Engineer: The target is Procollagen C-endopeptidase enhancer 2 from Actinopteri, possibly one domain of it. Both chains are numbered sequentially from the first residue shown.
Target sequence: MMFSVSLCLRPVFLCGGEHVAESGFIASEGFPSHYKPNSKCTWYITVPEGNVVMLSFRIFDLEADPQCRYDFLEVYNGHAHTSQRLGRFCGTFRPGALISTSNKMMVEMVSDSETTGRGFIVAFSAGKPHVDGTARKP
Starting nanobody, the first parent: EVKLVESGGGLVQPGGSLRLSCAASGSIDLFLLMGWYRQTPGKQRDLVADIYSDGSPKYGDSVKGRFTISRDNTKNTVYLQMNSLKPEDTAVYYCYGISGDFDDYWGQGTQVTVSS

Computed backbone of the complex, before any changes:
């Protein structure tokens, strides 16, 4: 019985980076292996102009804390830490869908706990702002 | 076409037990993760339990000690043994899976009702 062979053929995820595409995945370094303690990784997402970035989490498992003080994932509405923060997350329940207002989004993961979880994997894609974003109601 | 098919839901009295099953069908490789979410009306789906292909389980806080998740990789099937059921466990239970290519799949849901 060959239970784990297929996992050896999966892409290797690195700590942070730039992701310029219509869609794709970002994941904690080494996913699905446990993430490393004492690390900080930043992913910059850019989708084609005229669209917004949509995130859909597949797996989310960071060490829990009531205030997410130690291990956390933060998502920003743009590529700068001065952009609006869309959320700060930890624990084992995956965040709901996150949507930017422009074609740029930043994801940052910090680990500061000796106990680590499985990490995360999230799909990003380009979405149309007309449906939910800046569309004006009469 | 890959499909997740749930079974085992139903009506049970408080303190009772149910066993849910979910089988993946179609031409697929082994799922990286299989598990269960539940949803009550007006709320988002909440994780109940999931289990990775290596057998490592994870449980939501409200079900720890009462529910047990397991899987049979030869059948690409996940099971949820639910013991000591409470009215608060009443929900639609959805099977959930992530393929080795990181695509997600959802079952149609099965109703679990815990009521006198």
């Amino acid at each position: 019985m060959m239970f784990s062979v297929s996992l050896c053929l999966r892409p290797v995820f690195l700590c942070g980076g730039e992701h310029v595409a219509e869609s794709g995945f970002i994941a904690s370094e080494g996913f699905p292996s446990h993430y490393k303690p004492n690390s900080k990784c930043t992913w910059y997402i850019t989708v084609p102009e005229g669209n917004v970035v949509m995130l859909s989490f597949r797996i989310f498992d960071l060490e829990a804390d009531p205030q997410c003080r130690y291990d956390f994932l933060e998502v920003y509405n743009g590529h700068a830490h001065t952009s609006q923060r869309l959320g700060r997350f930890c624990g084992t329940f995956r965040p709901g869908a996150l949507i930017s207002t422009s074609n740029k989004m930043m994801v940052e993961m910090v680990s500061d706990s000796e106990t680590t979880g499985r990490g995360f994997i999230v799909a990003f894609s380009a979405g149309k702002p007309h449906v939910d974003g800046t569309a004006r109601k009469p | 076409e890959v499909k997740l098919v749930e079974s085992g839901g139903g009506l049970v009295q408080p303190g009772g037990s149910l066993r849910l099953s979910c089988a993946a069908s179609g031409s697929i490789d082994l799922f990286l993760l299989m598990g269960w979410y539940r949803q009550t009306p007006g709320k988002q789906r909440d994780l109940v339990a999931d289990i990775y292909s290596d057998g490592s389980p994870k449980y939501g806080d409200s079900v720890k000690g009462r529910f047990t998740i397991s899987r049979d990789n030869t059948k690409n099937t996940v099971y949820l043994q639910m013991n000591s059921l409470k009215p608060e466990d009443t929900a639609v239970y959805y099977c959930y899976g992530i393929s080795g290519d990181f695509d997600d799949y959802w079952g149609q849901g099965t109703q679990v009702t815990v009521s006198s």
All structures here are modelled, and whether a mutation helps, hurts or leaves binding unchanged is likewise a computed verdict, not a measured one. The first mutation is I98D, in CDR3. What does I98 do in the parent?

Analyst: I98 rests against the target's R58 and I59. With aspartate there, the design is far less likely to bind, by the model, so the parent stays. D98 has no contacts worth describing, because the model can't place this binder with confidence. The likely reason is that an acid is a poor partner for the greasy I59, and the nearby positive charge of R58 doesn't appear to make up for that.

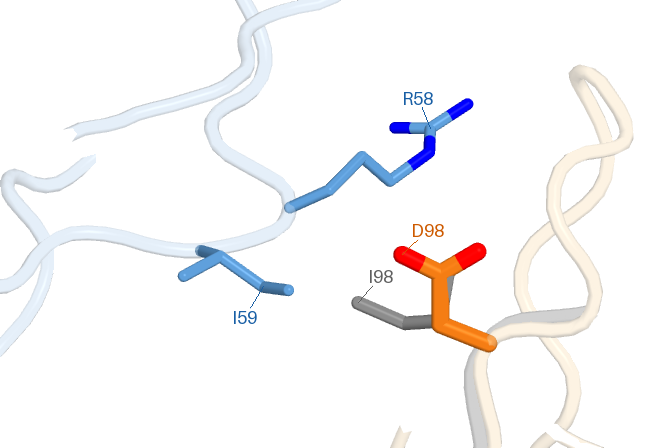
Close-up of I98D laid onto the parent's pose, with the old side chain gray, the new one orange and the target's R58 and I59 blue. Only one of the repeated predictions is pictured each time, with dashes for its possible hydrogen bonds; only those that persist from model to model count as bonds in the text.

Engineer: Next is a pair, L33Q+Y52D, which puts a polar residue in CDR1 and an acid in CDR2. What do the two old residues touch?

Analyst: L33 sits against the target's I59, and Y52 covers both I59 and R118. The double mutant is inferior by the score, and the parent is kept. Q33 still reaches I59, but D52 only grazes R118. Elsewhere, the binder's L32 leaves P32, Y96 loses its hydrogen bond to the backbone of R58, and D104 trades its salt bridge with R58 for one with R94. A small acid probably can't replace the broad contact of tyrosine, though the pair doesn't show which mutation does the harm.

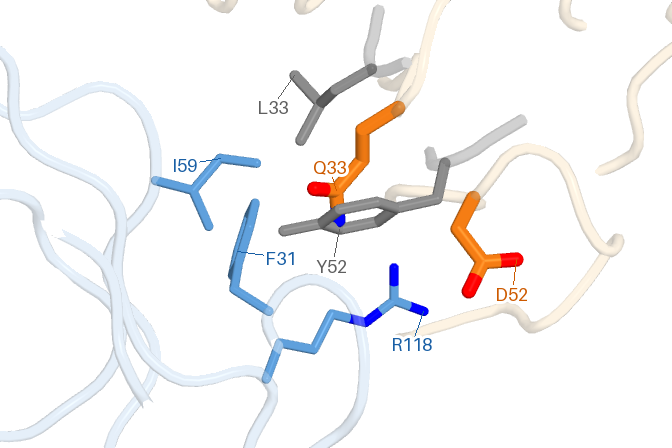
Close-up of L33Q+Y52D, with the target's F31, I59 and R118.

Engineer: L32I+G100S changes CDR1 and CDR3 together. What is at stake there?

Analyst: L32 lies against the target's P32, and the backbone of G100 hydrogen-bonds to R10. The prediction is essentially level with the parent, which therefore stays. I32 now leans on F31 instead, while S100 has no lasting contact with the target. One greasy side chain replaces another of the same size, which may be why so little changes. The hydrogen bond to R10 seems to add little, unless the other mutation hides its loss.

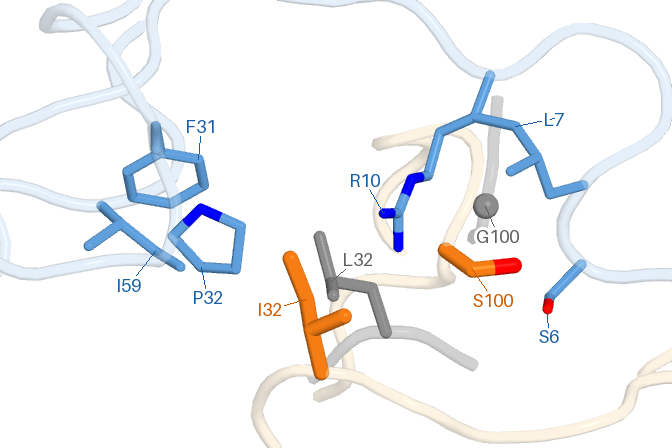
Close-up of L32I+G100S, with the target's S6, L7, R10, F31, P32 and I59.

Engineer: Back to position 52 in CDR2, this time with Y52I alone. The tyrosine covers I59 and R118, so what does a smaller, purely greasy side chain do?

Analyst: It brings a predicted gain, and Y52I becomes the new parent. The binder settles into a somewhat different pose, in which I52 touches the target's P32 and R118 rather than I59. The binder's Y96 now covers I59, and Q44, in the framework, reaches F93. A compact greasy residue plausibly suits P32 and lets the neighbours settle closer, but that is an inference from the shifted pose.

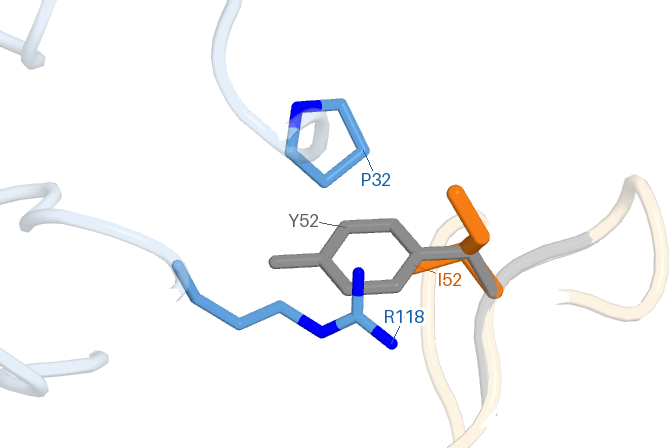
Close-up of Y52I, with the old binder laid onto the new pose and the target's P32 and R118 shown.

Engineer: On this parent, L32I is tried by itself. Is L32 still against the target's P32?

Analyst: Yes, that is its contact in the new parent too. Changing it to isoleucine makes no real difference to the prediction, so the mutation isn't carried forward. I32 makes only slight contact with R10 and F31, and I98 loses its hold on R58. Position 32 seems to sit where the exact shape of a greasy side chain matters little.

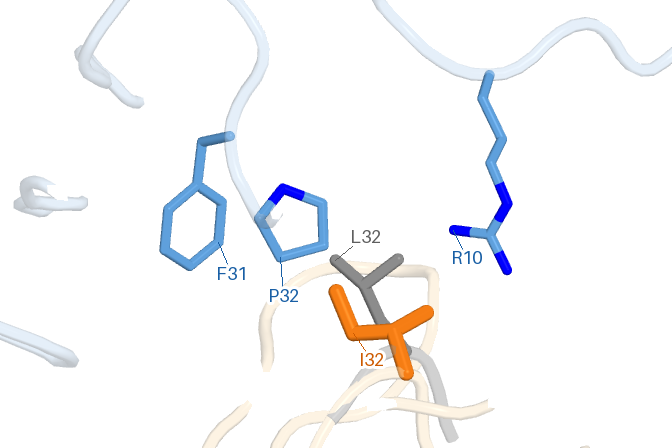
Close-up of L32I, with the target's R10, F31 and P32.

Engineer: The next design is P57Y+Y96K. P57 is in CDR2 and Y96 in CDR3. What do they contribute?

Analyst: P57 does little more than brush R118. Y96 does more: its side chain hydrogen-bonds to the backbone of R58, and its ring covers I59. The double mutant suffers a large predicted loss, and the parent holds. No trustworthy placement comes out of the model, so there are no new contacts to compare. Lysine lacks the aromatic ring and adds positive charge close to the target's R58, which is a likely problem, but P57Y can't be cleared of blame.

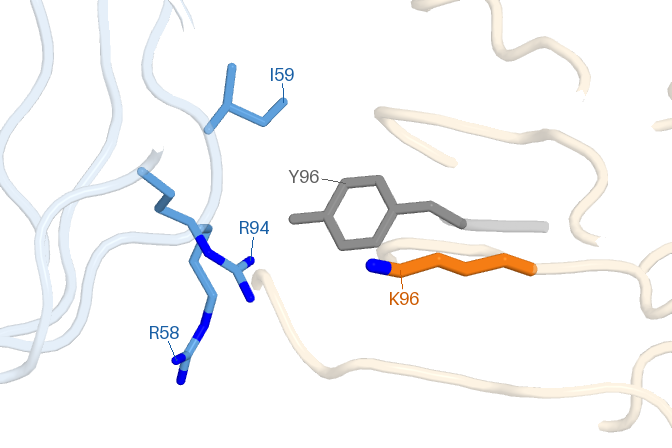
Close-up of Y96K, with the target's R58, I59 and R94.

Engineer: D50W+I52M alters two CDR2 residues. What does D50 do beside I52?

Analyst: D50 forms a salt bridge with the target's R118, while I52 touches P32 and R118. By the model, the double mutant is less likely to bind, and the parent remains. W50 lies over D61 and R118, and M52 keeps only P32. The pose moves, S56 loses its backbone hydrogen bond to R118, and Y96 comes away from I59. Tryptophan can cover an arginine but can't pair with its charge, which may explain part of the loss.

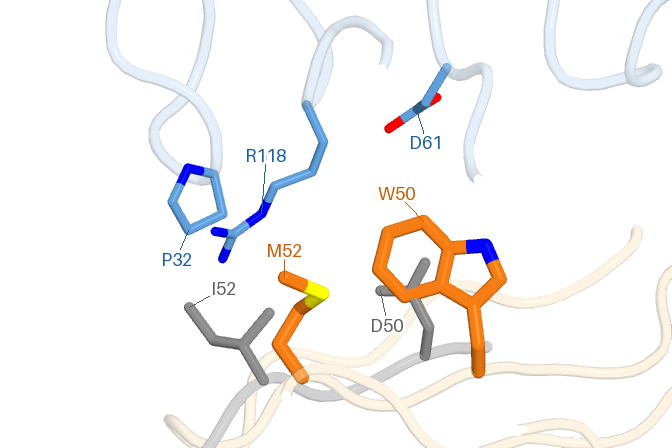
Close-up of D50W+I52M, with the target's P32, D61 and R118.

Engineer: Now Y96W+D104L, both in CDR3. Y96 has the contacts you described, so what about D104?

Analyst: D104 makes a salt bridge with the target's R58. Even so, the double mutant scores about the same as the parent, which is retained. W96 still covers I59 but no longer hydrogen-bonds to the backbone of R58, and L104 touches R58 without the charge pairing. Q44 lets go of F93 and I98 of R58, while K58 gains contact with G117 and R118. Tryptophan keeps a large aromatic surface on I59, which may be what preserves the prediction.

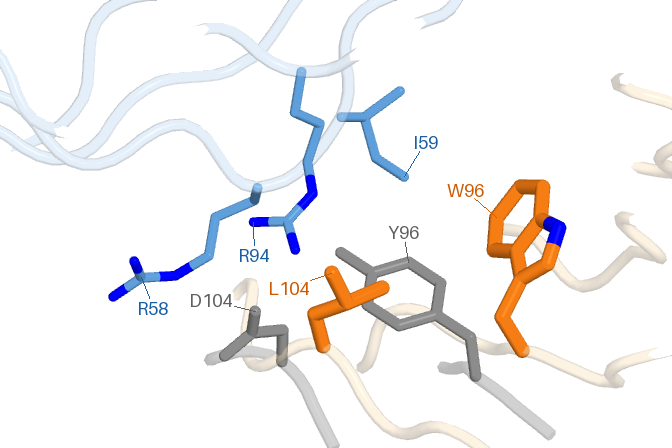
Close-up of Y96W+D104L, with the target's R58, I59 and R94.

Engineer: I51L+I52L swaps two neighbouring CDR2 isoleucines for leucines. Is I51 at the interface?

Analyst: Only at its edge, with a faint touch on R118, whereas I52 meets P32 and R118. This subtle-looking change is a predicted loss, and the parent is unchanged. L51 has no steady contact, yet L52 keeps both of its predecessor's partners. The contacts don't really explain the result.

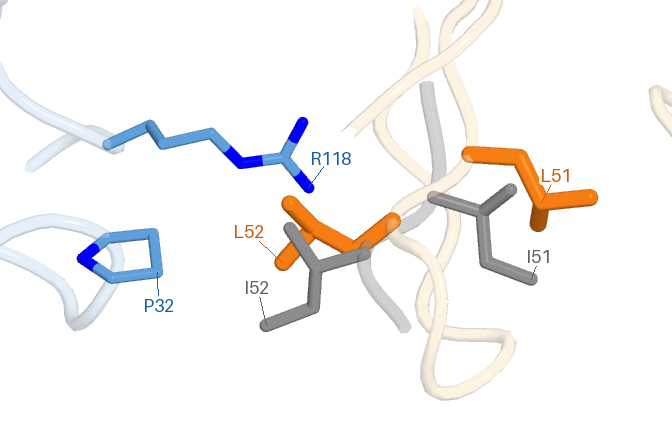
Close-up of I51L+I52L, with the target's P32 and R118.

Engineer: Y96S+D101Y removes the aromatic ring at 96 and adds one at 101. What does D101 touch?

Analyst: D101 just grazes the target's F25, while Y96 holds the backbone of R58 and covers I59. The outcome is a severe drop in predicted binding, so the parent stands. S96 reaches nothing steadily, Y101 does no more at F25 than the aspartate did, and the pose shifts. Serine is probably too small to fill the space the tyrosine leaves, though two mutations are in play.

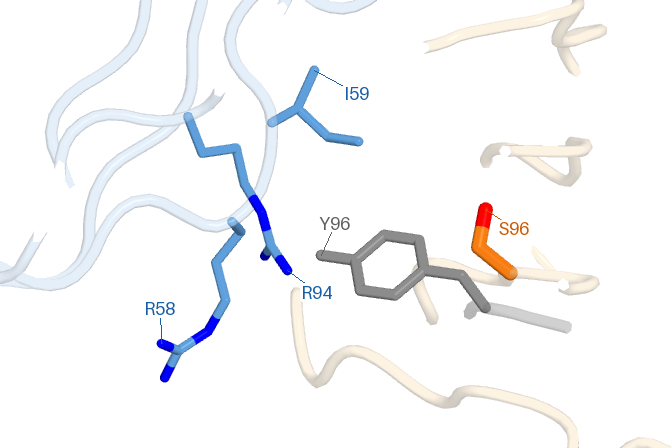
Close-up of Y96S, with the target's R58, I59 and R94.

Engineer: L33Y+I52Q puts an aromatic in CDR1 and a polar residue in CDR2. In the parent, L33 is on I59 and I52 on P32 and R118. How does the exchange work out?

Analyst: The design is inferior by the score and isn't adopted. Y33 spreads over F31, I59 and R118, and K58 also gains R118. Against that, Q52 has only weak contact with P32 and R118, and Y96 leaves I59. Polar glutamine is a likely poor match for P32, but the pair doesn't separate the two effects.

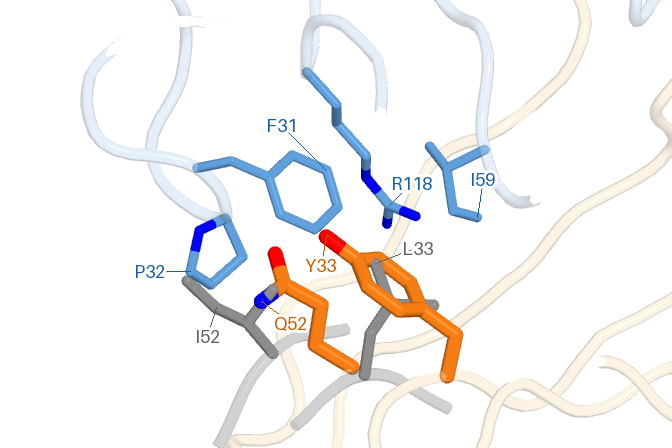
Close-up of L33Y+I52Q, with the target's F31, P32, I59 and R118.

Engineer: L33Y appears again, now in L33Y+F102Y. What does F102, in CDR3, do?

Analyst: F102 sits among the target's F13, F25 and I121, and its backbone hydrogen-bonds to R58. This time the double mutant is superior by the score and becomes the new parent. Y33 stays on I59, Y102 keeps every contact the phenylalanine had, and K58 now also lies against D61 and R118. A larger aromatic at 33 may cover I59 better, but this pair alone can't say which mutation matters.

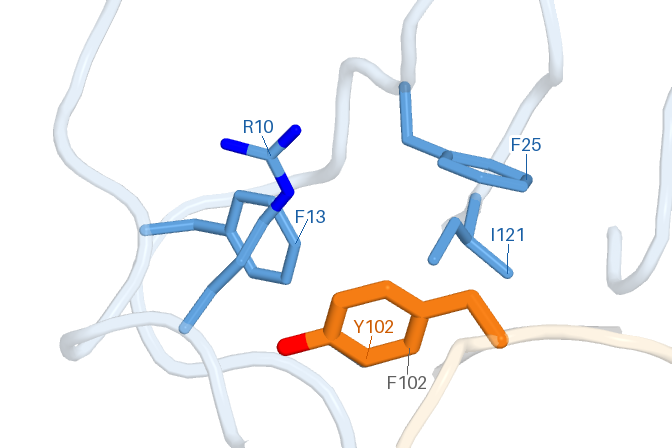
Close-up of L33Y+F102Y, with the target's R10, F13, F25 and I121.

Engineer: D101S is next, on that parent. Does D101 still only skim F25?

Analyst: It does, and so does S101. Predicted binding is practically unchanged, and the aspartate is kept. With so little contact at this CDR3 position, the loss of a charge seems to go unnoticed.

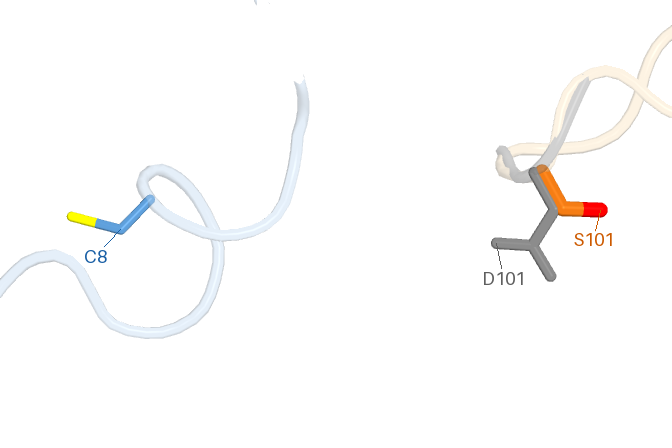
Close-up of D101S, with the target's C8.

Engineer: And L30I, in CDR1?

Analyst: L30 has no steady contact with the target, and neither does I30. The model sees no meaningful difference, so the parent carries on. A residue away from the interface would be expected to tolerate such a mild swap.

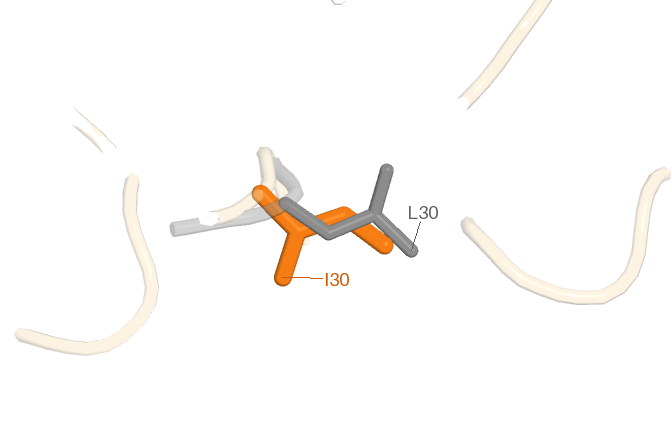
Close-up of L30I, with no target residue near enough to be drawn.

Engineer: Y102F restores phenylalanine at 102 while leaving Y33 in place. What happens to the contacts with F13, F25 and I121?

Analyst: They all remain, and by the score the two designs are about equal, so Y102 stays in the parent. F102 adds contact with P11 but loses the backbone hydrogen bond to R58. Either aromatic ring seems to suit this greasy patch. The result also suggests that L33Y accounts for most of the earlier gain of L33Y+F102Y, since undoing F102Y costs almost nothing.

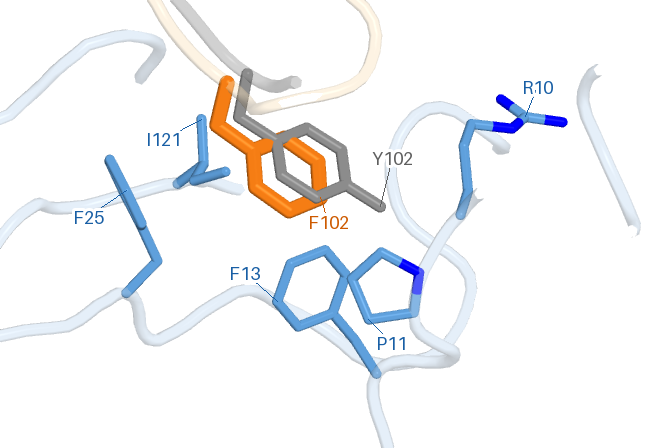
Close-up of Y102F, with the target's R10, P11, F13, F25 and I121.

Engineer: I98L+S99T returns to the middle of CDR3. What do those two residues touch in the current parent?

Analyst: I98 is against I59, and S99 has no steady contact. The double mutant is more likely to bind, by the model, and replaces the parent. L98 reaches F31 and R58 as well as I59, T99 still touches nothing steadily, and Y37 in the framework gains a hydrogen bond to R94. Leucine's wider contact is the likelier source of the gain, though S99T was never tested apart from it.

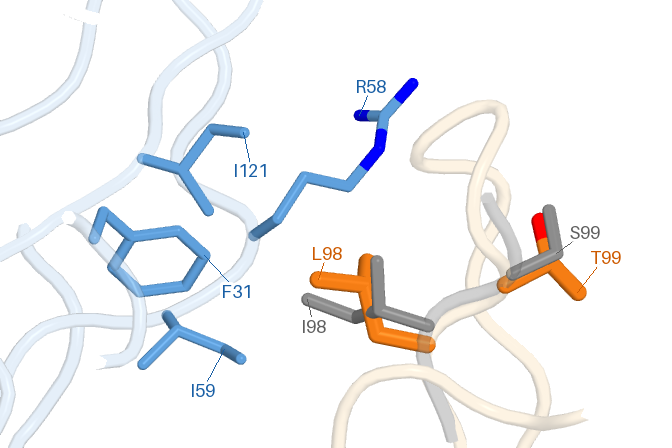
Close-up of I98L+S99T, with the target's F31, R58, I59 and I121.

Engineer: Y102R puts a positive charge where the ring sits against F13, F25 and I121. What does that do?

Analyst: It is a predicted loss, and the parent keeps its tyrosine. R102 touches P11, F13 and F25 but not I121, and its backbone still hydrogen-bonds to R58. Y37 loses both its hydrogen bond and its contact with R94, and Y96 also leaves R94. A charged, flexible side chain is probably a poor substitute for a ring on a greasy surface.

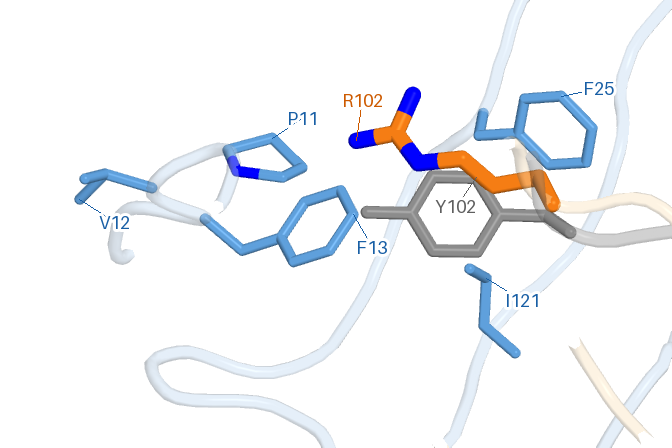
Close-up of Y102R, with the target's P11, V12, F13, F25 and I121.

Engineer: Which design is the overall best, then?

Analyst: The parent that Y102R failed to displace. It carries L33Y, Y52I, I98L, S99T and F102Y, and its predicted advantage over the starting nanobody is large.
Final design: EVKLVESGGGLVQPGGSLRLSCAASGSIDLFLYMGWYRQTPGKQRDLVADIISDGSPKYGDSVKGRFTISRDNTKNTVYLQMNSLKPEDTAVYYCYGLTGDYDDYWGQGTQVTVSS

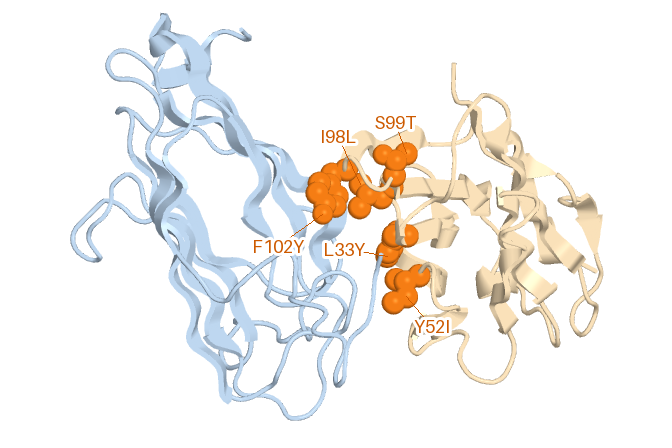
The whole final complex, with the target pale blue, the binder pale orange and the side chains that differ from the start as orange spheres.

Engineer: What does this target want from a binder?

Analyst: The predictions favor greasy and aromatic side chains over the target's F13, F25, F31, P32, I59 and I121, with charges kept for its charged residues. At 98, a greasy residue is favored: leucine came with a gain, alongside S99T, while aspartate alone was ruinous. At 96, keep a large aromatic. Tyrosine serves well and tryptophan held level in a pair, whereas lysine and serine each appeared in a pair that fell badly. At 102, tyrosine and phenylalanine are interchangeable, but arginine is not.

Engineer: And the CDR1 and CDR2 side?

Analyst: At 52, isoleucine is the best choice seen, and it beat tyrosine on its own. Aspartate, methionine, leucine and glutamine all sat in losing pairs, so their individual costs are uncertain. At 33, tyrosine is favored on I59, provided 52 stays greasy. Position 32 accepts leucine or isoleucine. D50 pairs with the target's R118 and K58 with its D61. Keeping both is sensible, though D50 was only tested in a pair and K58 not at all. Positions 30 and 101 tolerated the changes tried alone and offer little to gain. Above all, avoid placing a charge against the greasy patches or giving up the ring at 96.